Biochemist: The target is a RelE/StbE family addiction module toxin from the Parcubacteria group.

Target sequence: MYRIVYTRKFLKDFKKCSKSGISFREKLNEVIELLGSGSTLPEKYKDHKLNGEWEGYRECHILFDLLLVYKYCDKNVELVTLDTHDALF

Starting nanobody, numbered sequentially rather than by an antibody scheme: DVQLQESGGGLVQAGGSLRLSCAASGSIISSFNAGWWRQAPGKEREFVARINTDGGIRLADSVKGRFTISIDSAENTLALQMNRLKPEDTAVYYCFAAEYSLYWGQGTQVTVSS

In silico complex, binder last:
Amino acid sequence: MYRIVYTRKFLKDFKKCSKSGISFREKLNEVIELLGSGSTLPEKYKDHKLNGEWEGYRECHILFDLLLVYKYCDKNVELVTLDTHDALF
Amino acid sequence: DVQLQESGGGLVQAGGSLRLSCAASGSIISSFNAGWWRQAPGKEREFVARINTDGGIRLADSVKGRFTISIDSAENTLALQMNRLKPEDTAVYYCFAAEYSLYWGQGTQVTVSS
Repeated sequence: MYRIVYTRKFLKDFKKCSKSGISFREKLNEVIELLGSGSTLPEKYKDHKLNGEWEGYRECHILFDLLLVYKYCDKNVELVTLDTHDALF
Repeated sequence: DVQLQESGGGLVQAGGSLRLSCAASGSIISSFNAGWWRQAPGKEREFVARINTDGGIRLADSVKGRFTISIDSAENTLALQMNRLKPEDTAVYYCFAAEYSLYWGQGTQVTVSS
């Protein structure tokens, strides 16, 4: 099982998004449970590897326009950032 | 933070029953999505059961009709009643609690002999 750890960037992003409603809460918690178990995310989350300067990181879609960037590190899953595509890239 | 401690694992014959408990401290367990995952030797981890904060229950297809998940609010414990156990149910069972944070117990071994 993996522990979930957070970057300072993620915590700032999460604070801005924590008022996004029930769908955000339900989907983020499901993703967190699945990542902590090491299971593959359902296809609806469009989970995939990142390349280039983000090599070793993955991203998935929590909501249509809201992305989670994360990385597996040893026994941890590090949640790196949570924001819209435009704000991240 | 919440601390989770599993108990109730052990050796049981096929067809028997076990009741797993997960004691929570530091926070109220019903304020989390809480449940159980399991891992058998050499196999991937498998979802078993979850209670959501709204009281909704989900069970894996492999355990429906045999396992029941519940919360005892007075004792602040999550329970998994496992009936009609099969050798395939042999695994380490981990309780979890999730509400943007994720907490795991250390696991309890369940062994079902044929």

Structural biologist: Every structure and outcome here reflects a computer's prediction of the interface, with nothing measured at the bench.

Biochemist: The first round swaps L102→V in the nanobody's CDR3. What happens?

Structural biologist: Computed binding goes down sharply. The leucine rests against the target's I4, I32, E33 and G36, whereas with valine the nanobody cannot be placed reliably. Valine is shorter and branches nearer the backbone, so it may not reach across this largely nonpolar patch. The starting design remains the parent sequence, on which the next swap is made.

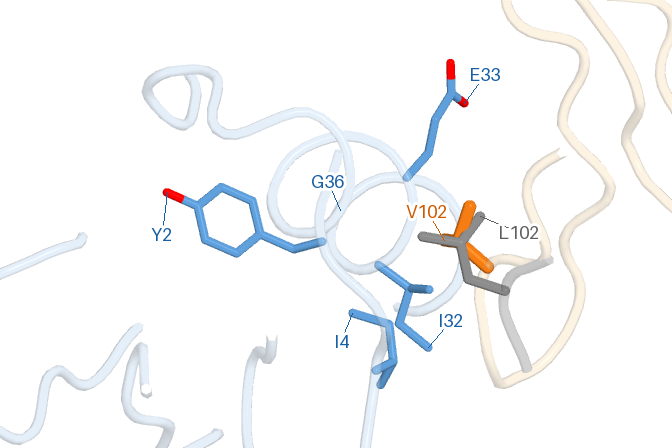
L102→V overlaid on the parent's pose, with the old side chain gray, the new one orange, and target residues Y2, I4, I32, E33 and G36 blue. Dashes in these pictures mark polar contacts in a single prediction; some don't hold up in repeat predictions, and the text doesn't count them.

Biochemist: What about its neighbour, S101→T?

Structural biologist: That is predicted to be advantageous. Serine only grazes the target's Y6, while threonine forms a hydrogen bond with it, perhaps because the added methyl group helps orient the hydroxyl. The nanobody's E99 loses a hydrogen bond to target N29, but T101 joins the parent sequence.

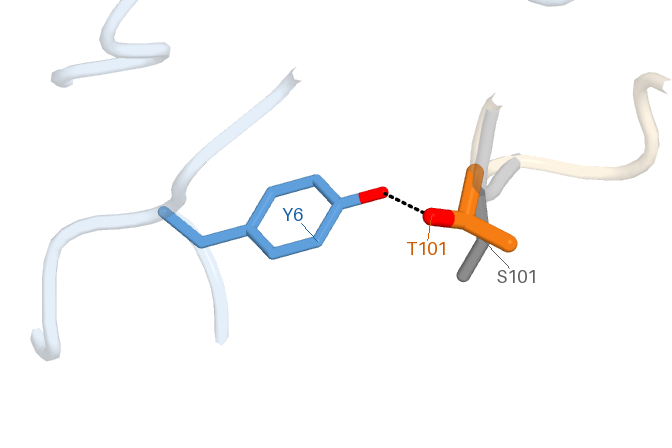
S101→T beside the target's Y6.

Biochemist: Still in CDR3, how do E99→D and Y100→F fare together?

Structural biologist: Computed binding goes down. The shorter aspartate gives up glutamate's salt bridge with target R25. Phenylalanine keeps the backbone hydrogen bonds to target Y6 and N29 and still touches F14, but trades R25, L28 and N29 for Y6, F10 and L11 as packing partners. Either swap could be responsible, and neither is kept.

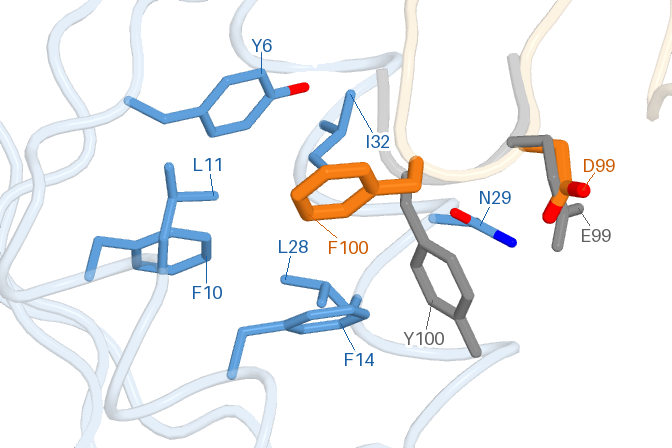
Y100→F and E99→D, with target residues including Y6, F10, F14 and N29.

Biochemist: This round spans all three loops: N33→T, T53→Q and L102→Y.

Structural biologist: The set is predicted to be severely damaging and is dropped. In the parent sequence, N33 in CDR1 brushes target N29, T53 in CDR2 hydrogen-bonds to target R25, and L102 covers the patch around target I32. No dependable complex emerges for the variant. Tyrosine may be too bulky at 102, but its effect is not isolated.

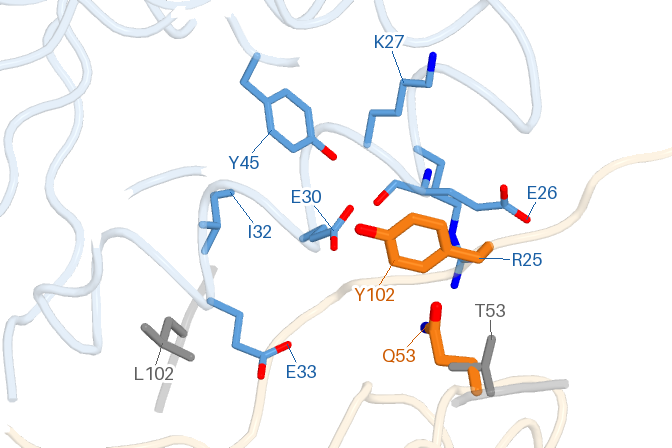
L102→Y and T53→Q superimposed on the parent's pose, near target R25, E26, I32 and E33.

Biochemist: And Y100→L by itself?

Structural biologist: Computed binding goes down steeply, so tyrosine stays. It lies against the target's F14, R25, L28 and N29, and with leucine the docking becomes uncertain. The loop in this parent sequence may rely on those contacts, though there is no trustworthy new arrangement to compare.

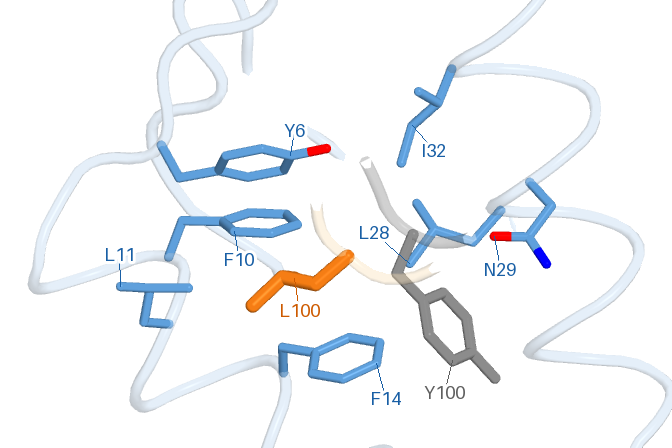
Y100→L among target residues including Y6, F14, L28 and N29.

Biochemist: What comes of three aromatic swaps, R50→Y, T53→Y and L102→W?

Structural biologist: They are predicted to be very damaging, and none is retained. R50 in CDR2 had a salt bridge with target E33, which neutral tyrosine cannot form. The threonine bonded to target R25 and the leucine beside target I32 also become much larger. Any of these could explain why no clear binding mode is found.

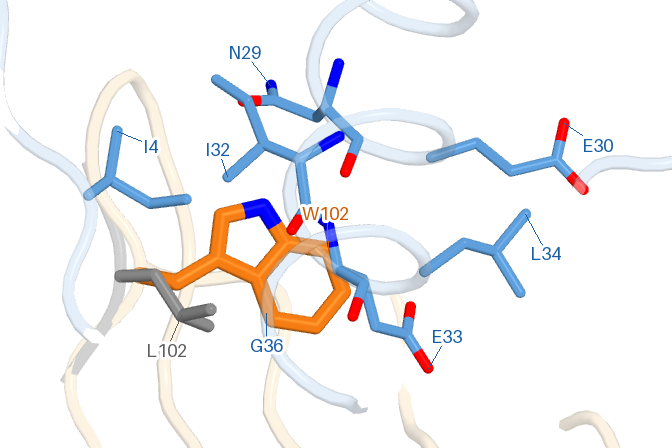
L102→W laid onto the parent's pose, near target I4, I32, E33 and G36.

Biochemist: Suppose CDR3 takes two charges, T101→K and L102→D.

Structural biologist: Computed binding goes far down, leaving the parent sequence unchanged. The hydroxyl that bonded to target Y6 is gone, and the nanobody has no settled position. Aspartate at 102 would face the target's nonpolar I4 and I32 and negative E33, plausibly a poor setting for a carboxylate, although the lysine may contribute too.

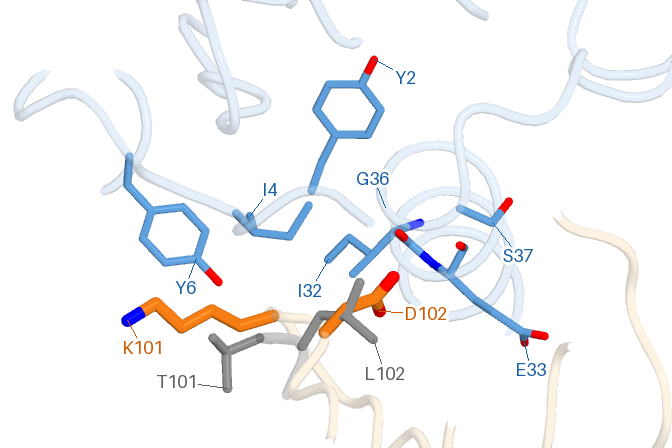
L102→D and T101→K overlaid on the parent's pose, with target I4, Y6, I32 and E33.

Biochemist: How does Y100→F do with E99 left in place?

Structural biologist: It is predicted to be strongly damaging and is discarded. The side chain lying against target F14, R25, L28 and N29 loses only its hydroxyl, yet the complex is no longer well defined. The same phenylalanine did dock when paired with D99, a difference the contacts don't explain.

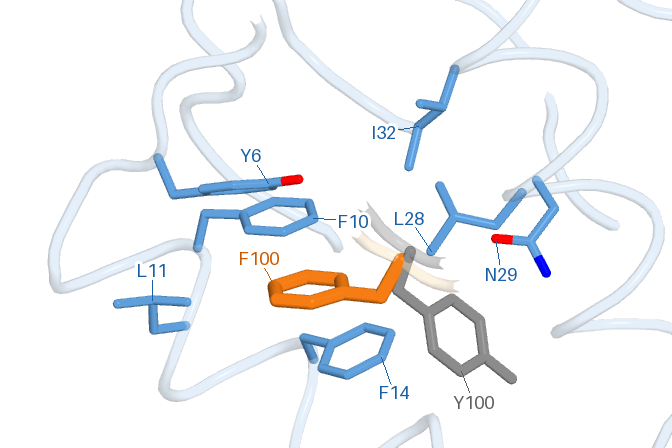
Y100→F with target residues including Y6, F14, L28 and N29.

Biochemist: The next round changes three consecutive residues: E99→N, Y100→L and T101→Y.

Structural biologist: Computed binding goes up greatly, and this becomes the parent sequence. N99 makes a hydrogen bond to target R25 in place of the salt bridge. L100 keeps the backbone bonds to target Y6 and N29 and nestles against the aromatic Y6, F10 and F14, a natural setting for leucine. Y101 leans on target Y6, where threonine had made a hydrogen bond.

Elsewhere, the nanobody's N33 and T53 gain hydrogen bonds to target E26, and its N52 packs against that glutamate. Its R45 and L102 lose touch with target S37 and G36, respectively. No single swap can take the credit. Since Y100→L alone is predicted to be so damaging, what suits position 100 appears to depend on its neighbours.

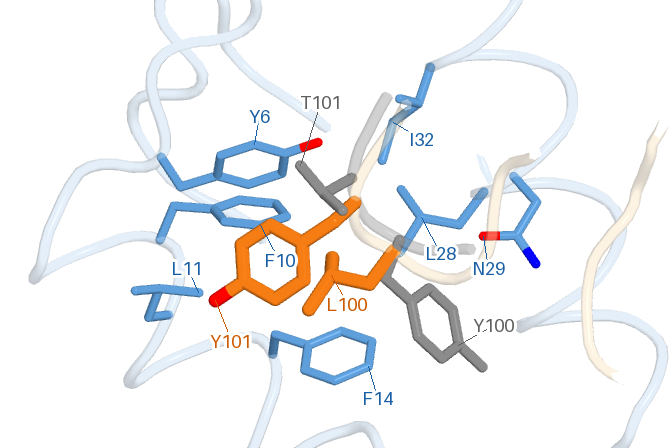
Y100→L and T101→Y near target Y6, F10, L11 and F14.

Biochemist: What do N52→R in CDR2 and A98→V in CDR3 do?

Structural biologist: The pair is predicted to be highly advantageous, and both enter the parent sequence. Arginine keeps asparagine's packing against target E26 and adds a salt bridge to it. Alanine hardly reached target N29, whereas the larger valine sits against N29 and I32. Charge pairing and a closer fit to the helix may both contribute.

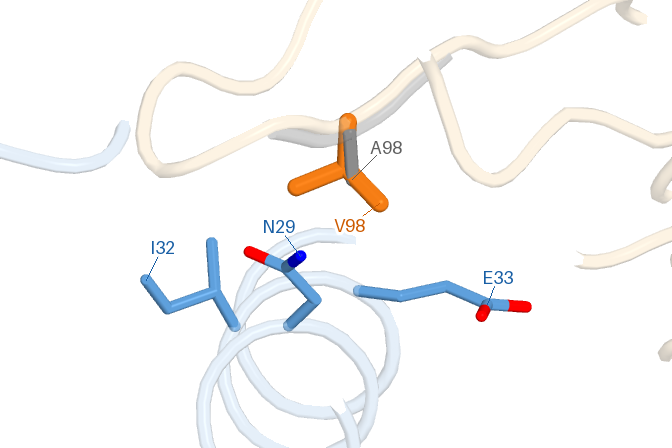
A98→V beside target N29, I32 and E33.

Biochemist: From there, what about R50→W with L102→Y?

Structural biologist: Computed binding goes down heavily, and both swaps are set aside. R50 supplied the salt bridge to target E33, while L102 touched target I4, I32 and E33 and bonded to Y6 through its backbone. The variant finds no convincing placement, possibly because of lost charge, added bulk or both.

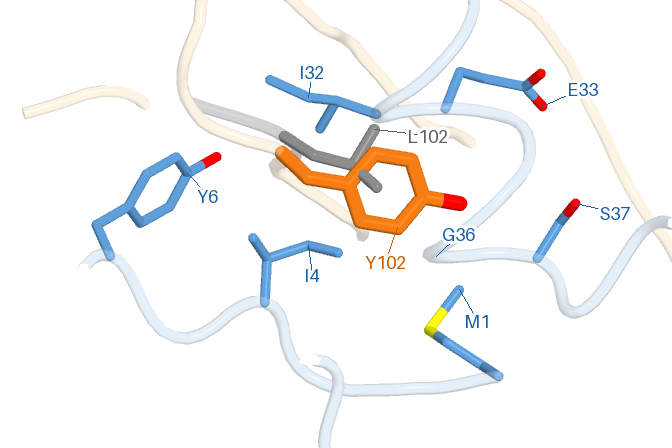
L102→Y with target residues including I4, Y6, I32 and E33.

Biochemist: And Y101→F?

Structural biologist: That is predicted to be tolerated, with essentially no change. Both rings rest against target Y6, suggesting that the hydroxyl adds little here. The parent sequence keeps tyrosine.

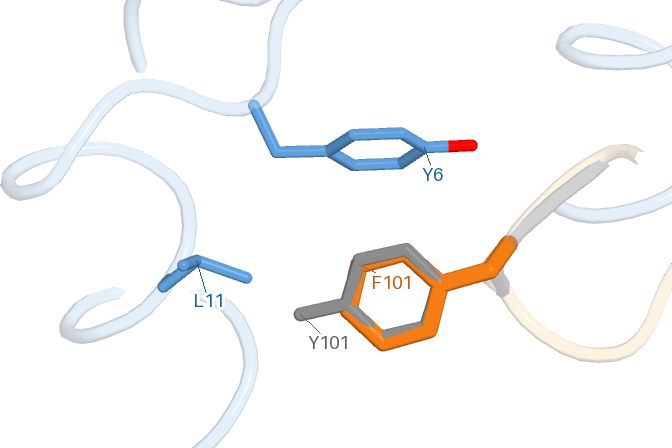
Y101→F next to target Y6 and L11.

Biochemist: Over in CDR1, what does N33→Y do?

Structural biologist: Computed binding goes down, so asparagine stays. In this parent sequence it only skims target E26 and N29. Tyrosine packs against target N29, E30 and E33 and hydrogen-bonds to E33, which the nanobody's V98 now touches too. However, R50 loses its salt bridge to that glutamate, and W37 and L102 lose their packing against it. The new contacts seem to displace more valuable ones.

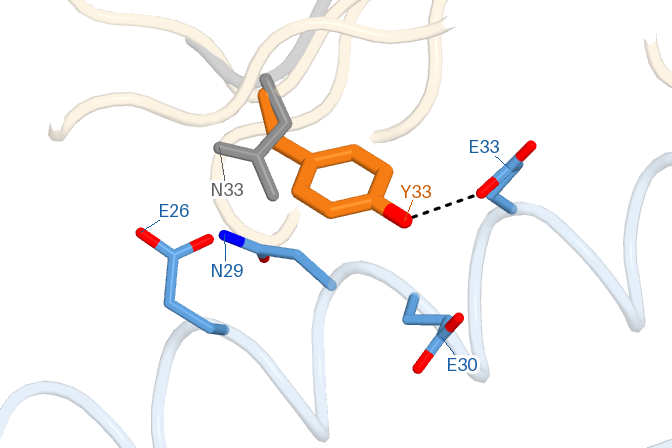
N33→Y alongside target E26, N29, E30 and E33.

Biochemist: How does N99→D in CDR3 compare?

Structural biologist: Computed binding holds about level, and N99 is retained. Its hydrogen bond to target R25 becomes a salt bridge. The cost of pulling water away from a charged group may offset the added attraction.

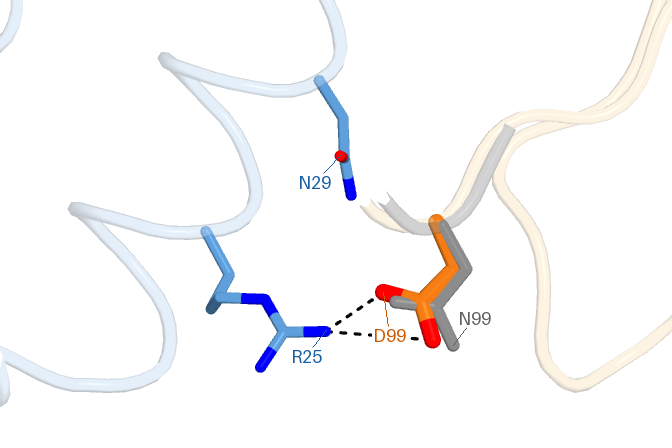
N99→D near target R25 and N29.

Biochemist: This round combines D54→S and G56→A in CDR2 with L100→G.

Structural biologist: Together they are predicted to be badly damaging, and none carries forward. Glycine preserves the backbone bonds to target Y6 and N29 but has no side chain to pack against Y6, F10 and F14. Serine removes a negative charge near target E26, and position 56 makes no lasting contact either way.

The surroundings shift as well. The nanobody's R45 bonds to the backbone of target S37, R52 gains a salt bridge with target E30, and W104 meets target G36, while W37 and R52 lose packing against target E33 and E26, respectively. Losing leucine's bulk is a likely cause, though this round does not isolate it.

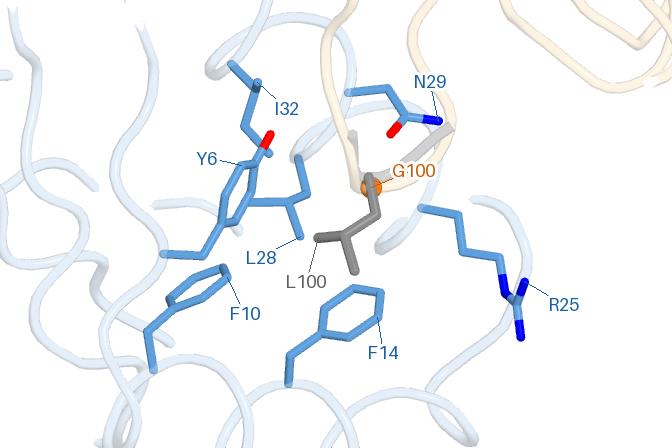
L100→G with target residues including Y6, F10, F14 and N29.

Biochemist: What is the result of R50→L, L100→N and Y101→S?

Structural biologist: Computed binding goes down a long way, and the parent sequence stands. The swaps remove the charge paired with target E33 and put small polar groups where leucine and tyrosine met the target's aromatic patch around Y6. The resulting complex is too uncertain to show which loss matters most.

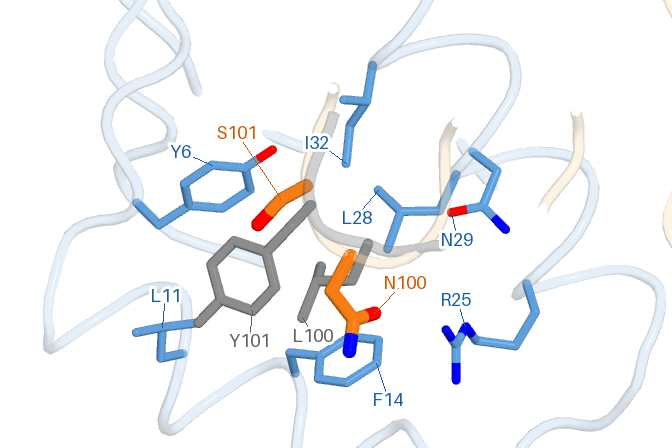
L100→N and Y101→S superimposed on the parent's pose, near target Y6, L11, F14 and N29.

Biochemist: How about S31→D in CDR1, with G56→S and L100→K?

Structural biologist: That combination is predicted to be severely damaging and is not adopted. Neither S31 nor G56 has a consistent partner on the target, whereas L100 lies against target Y6, F10 and F14. The variant has no reliable docked structure, and suspicion falls on placing a charge among those rings.

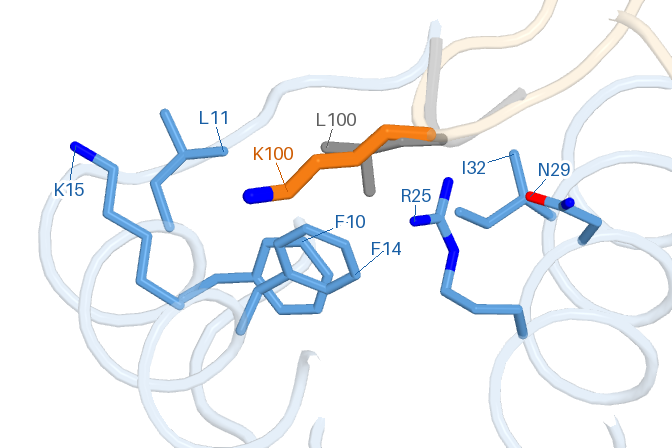
L100→K overlaid on the parent's pose, near target F10, L11, F14 and K15.

Biochemist: And L100→K alone?

Structural biologist: Computed binding again goes down sharply, so leucine stays. This swap is enough by itself to leave the docking unresolved. Lysine's charged tip probably fits poorly in the hydrophobic site formed by target Y6, F10 and F14, especially with the target's positive R25 nearby.

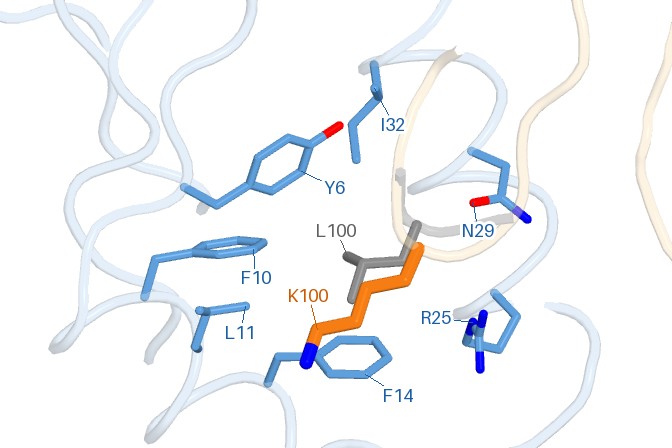
L100→K among target residues including Y6, F10, F14 and R25.

Biochemist: Which design comes out best overall?

Structural biologist: The one carrying N52→R, A98→V, E99→N, Y100→L and S101→Y, the last by way of threonine. Its computed binding is far above the starting design's, and its interface is predicted with confidence.

Final sequence: DVQLQESGGGLVQAGGSLRLSCAASGSIISSFNAGWWRQAPGKEREFVARIRTDGGIRLADSVKGRFTISIDSAENTLALQMNRLKPEDTAVYYCFAVNLYLYWGQGTQVTVSS

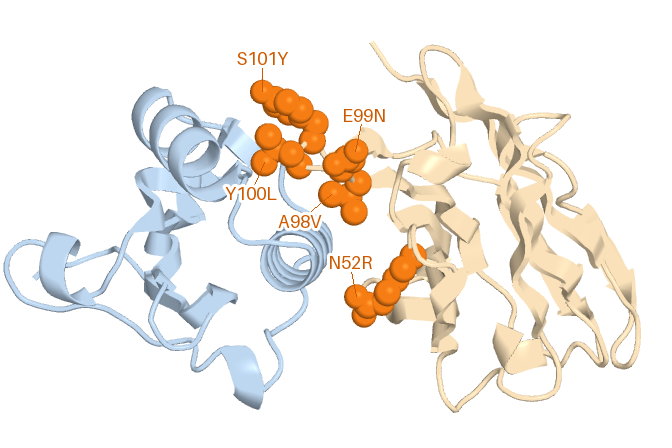
The whole final complex, with the target pale blue, the nanobody pale orange, and side chains that differ from the start as orange spheres.

Biochemist: So what does this target want from a binder?

Structural biologist: The predictions favor a CDR3 with a hydrophobic face: valine at 98 against target N29 and I32, leucine at 100 against target Y6, F10 and F14, tyrosine or phenylalanine at 101 on target Y6, and leucine at 102 against target I4, I32 and E33. Backbone hydrogen bonds tie this loop to target Y6 and N29. The nanobody's F96 and framework residues W37, R45 and W104, never varied here, extend the interface over target E33, S37 and M1.

Around that core, they favor arginines at 50 and 52 to pair with target E33 and E26, and asparagine or aspartate at 99 for target R25. They argue against lysine at 100, valine at 102, and a tyrosine at 33 that competes for target E33. Combined swaps also cast doubt on glycine or asparagine at 100, aromatic or acidic residues at 102, and replacing R50. Positions 99 to 101 are best chosen as a unit, because leucine at 100 is favored only when its neighbours change with it.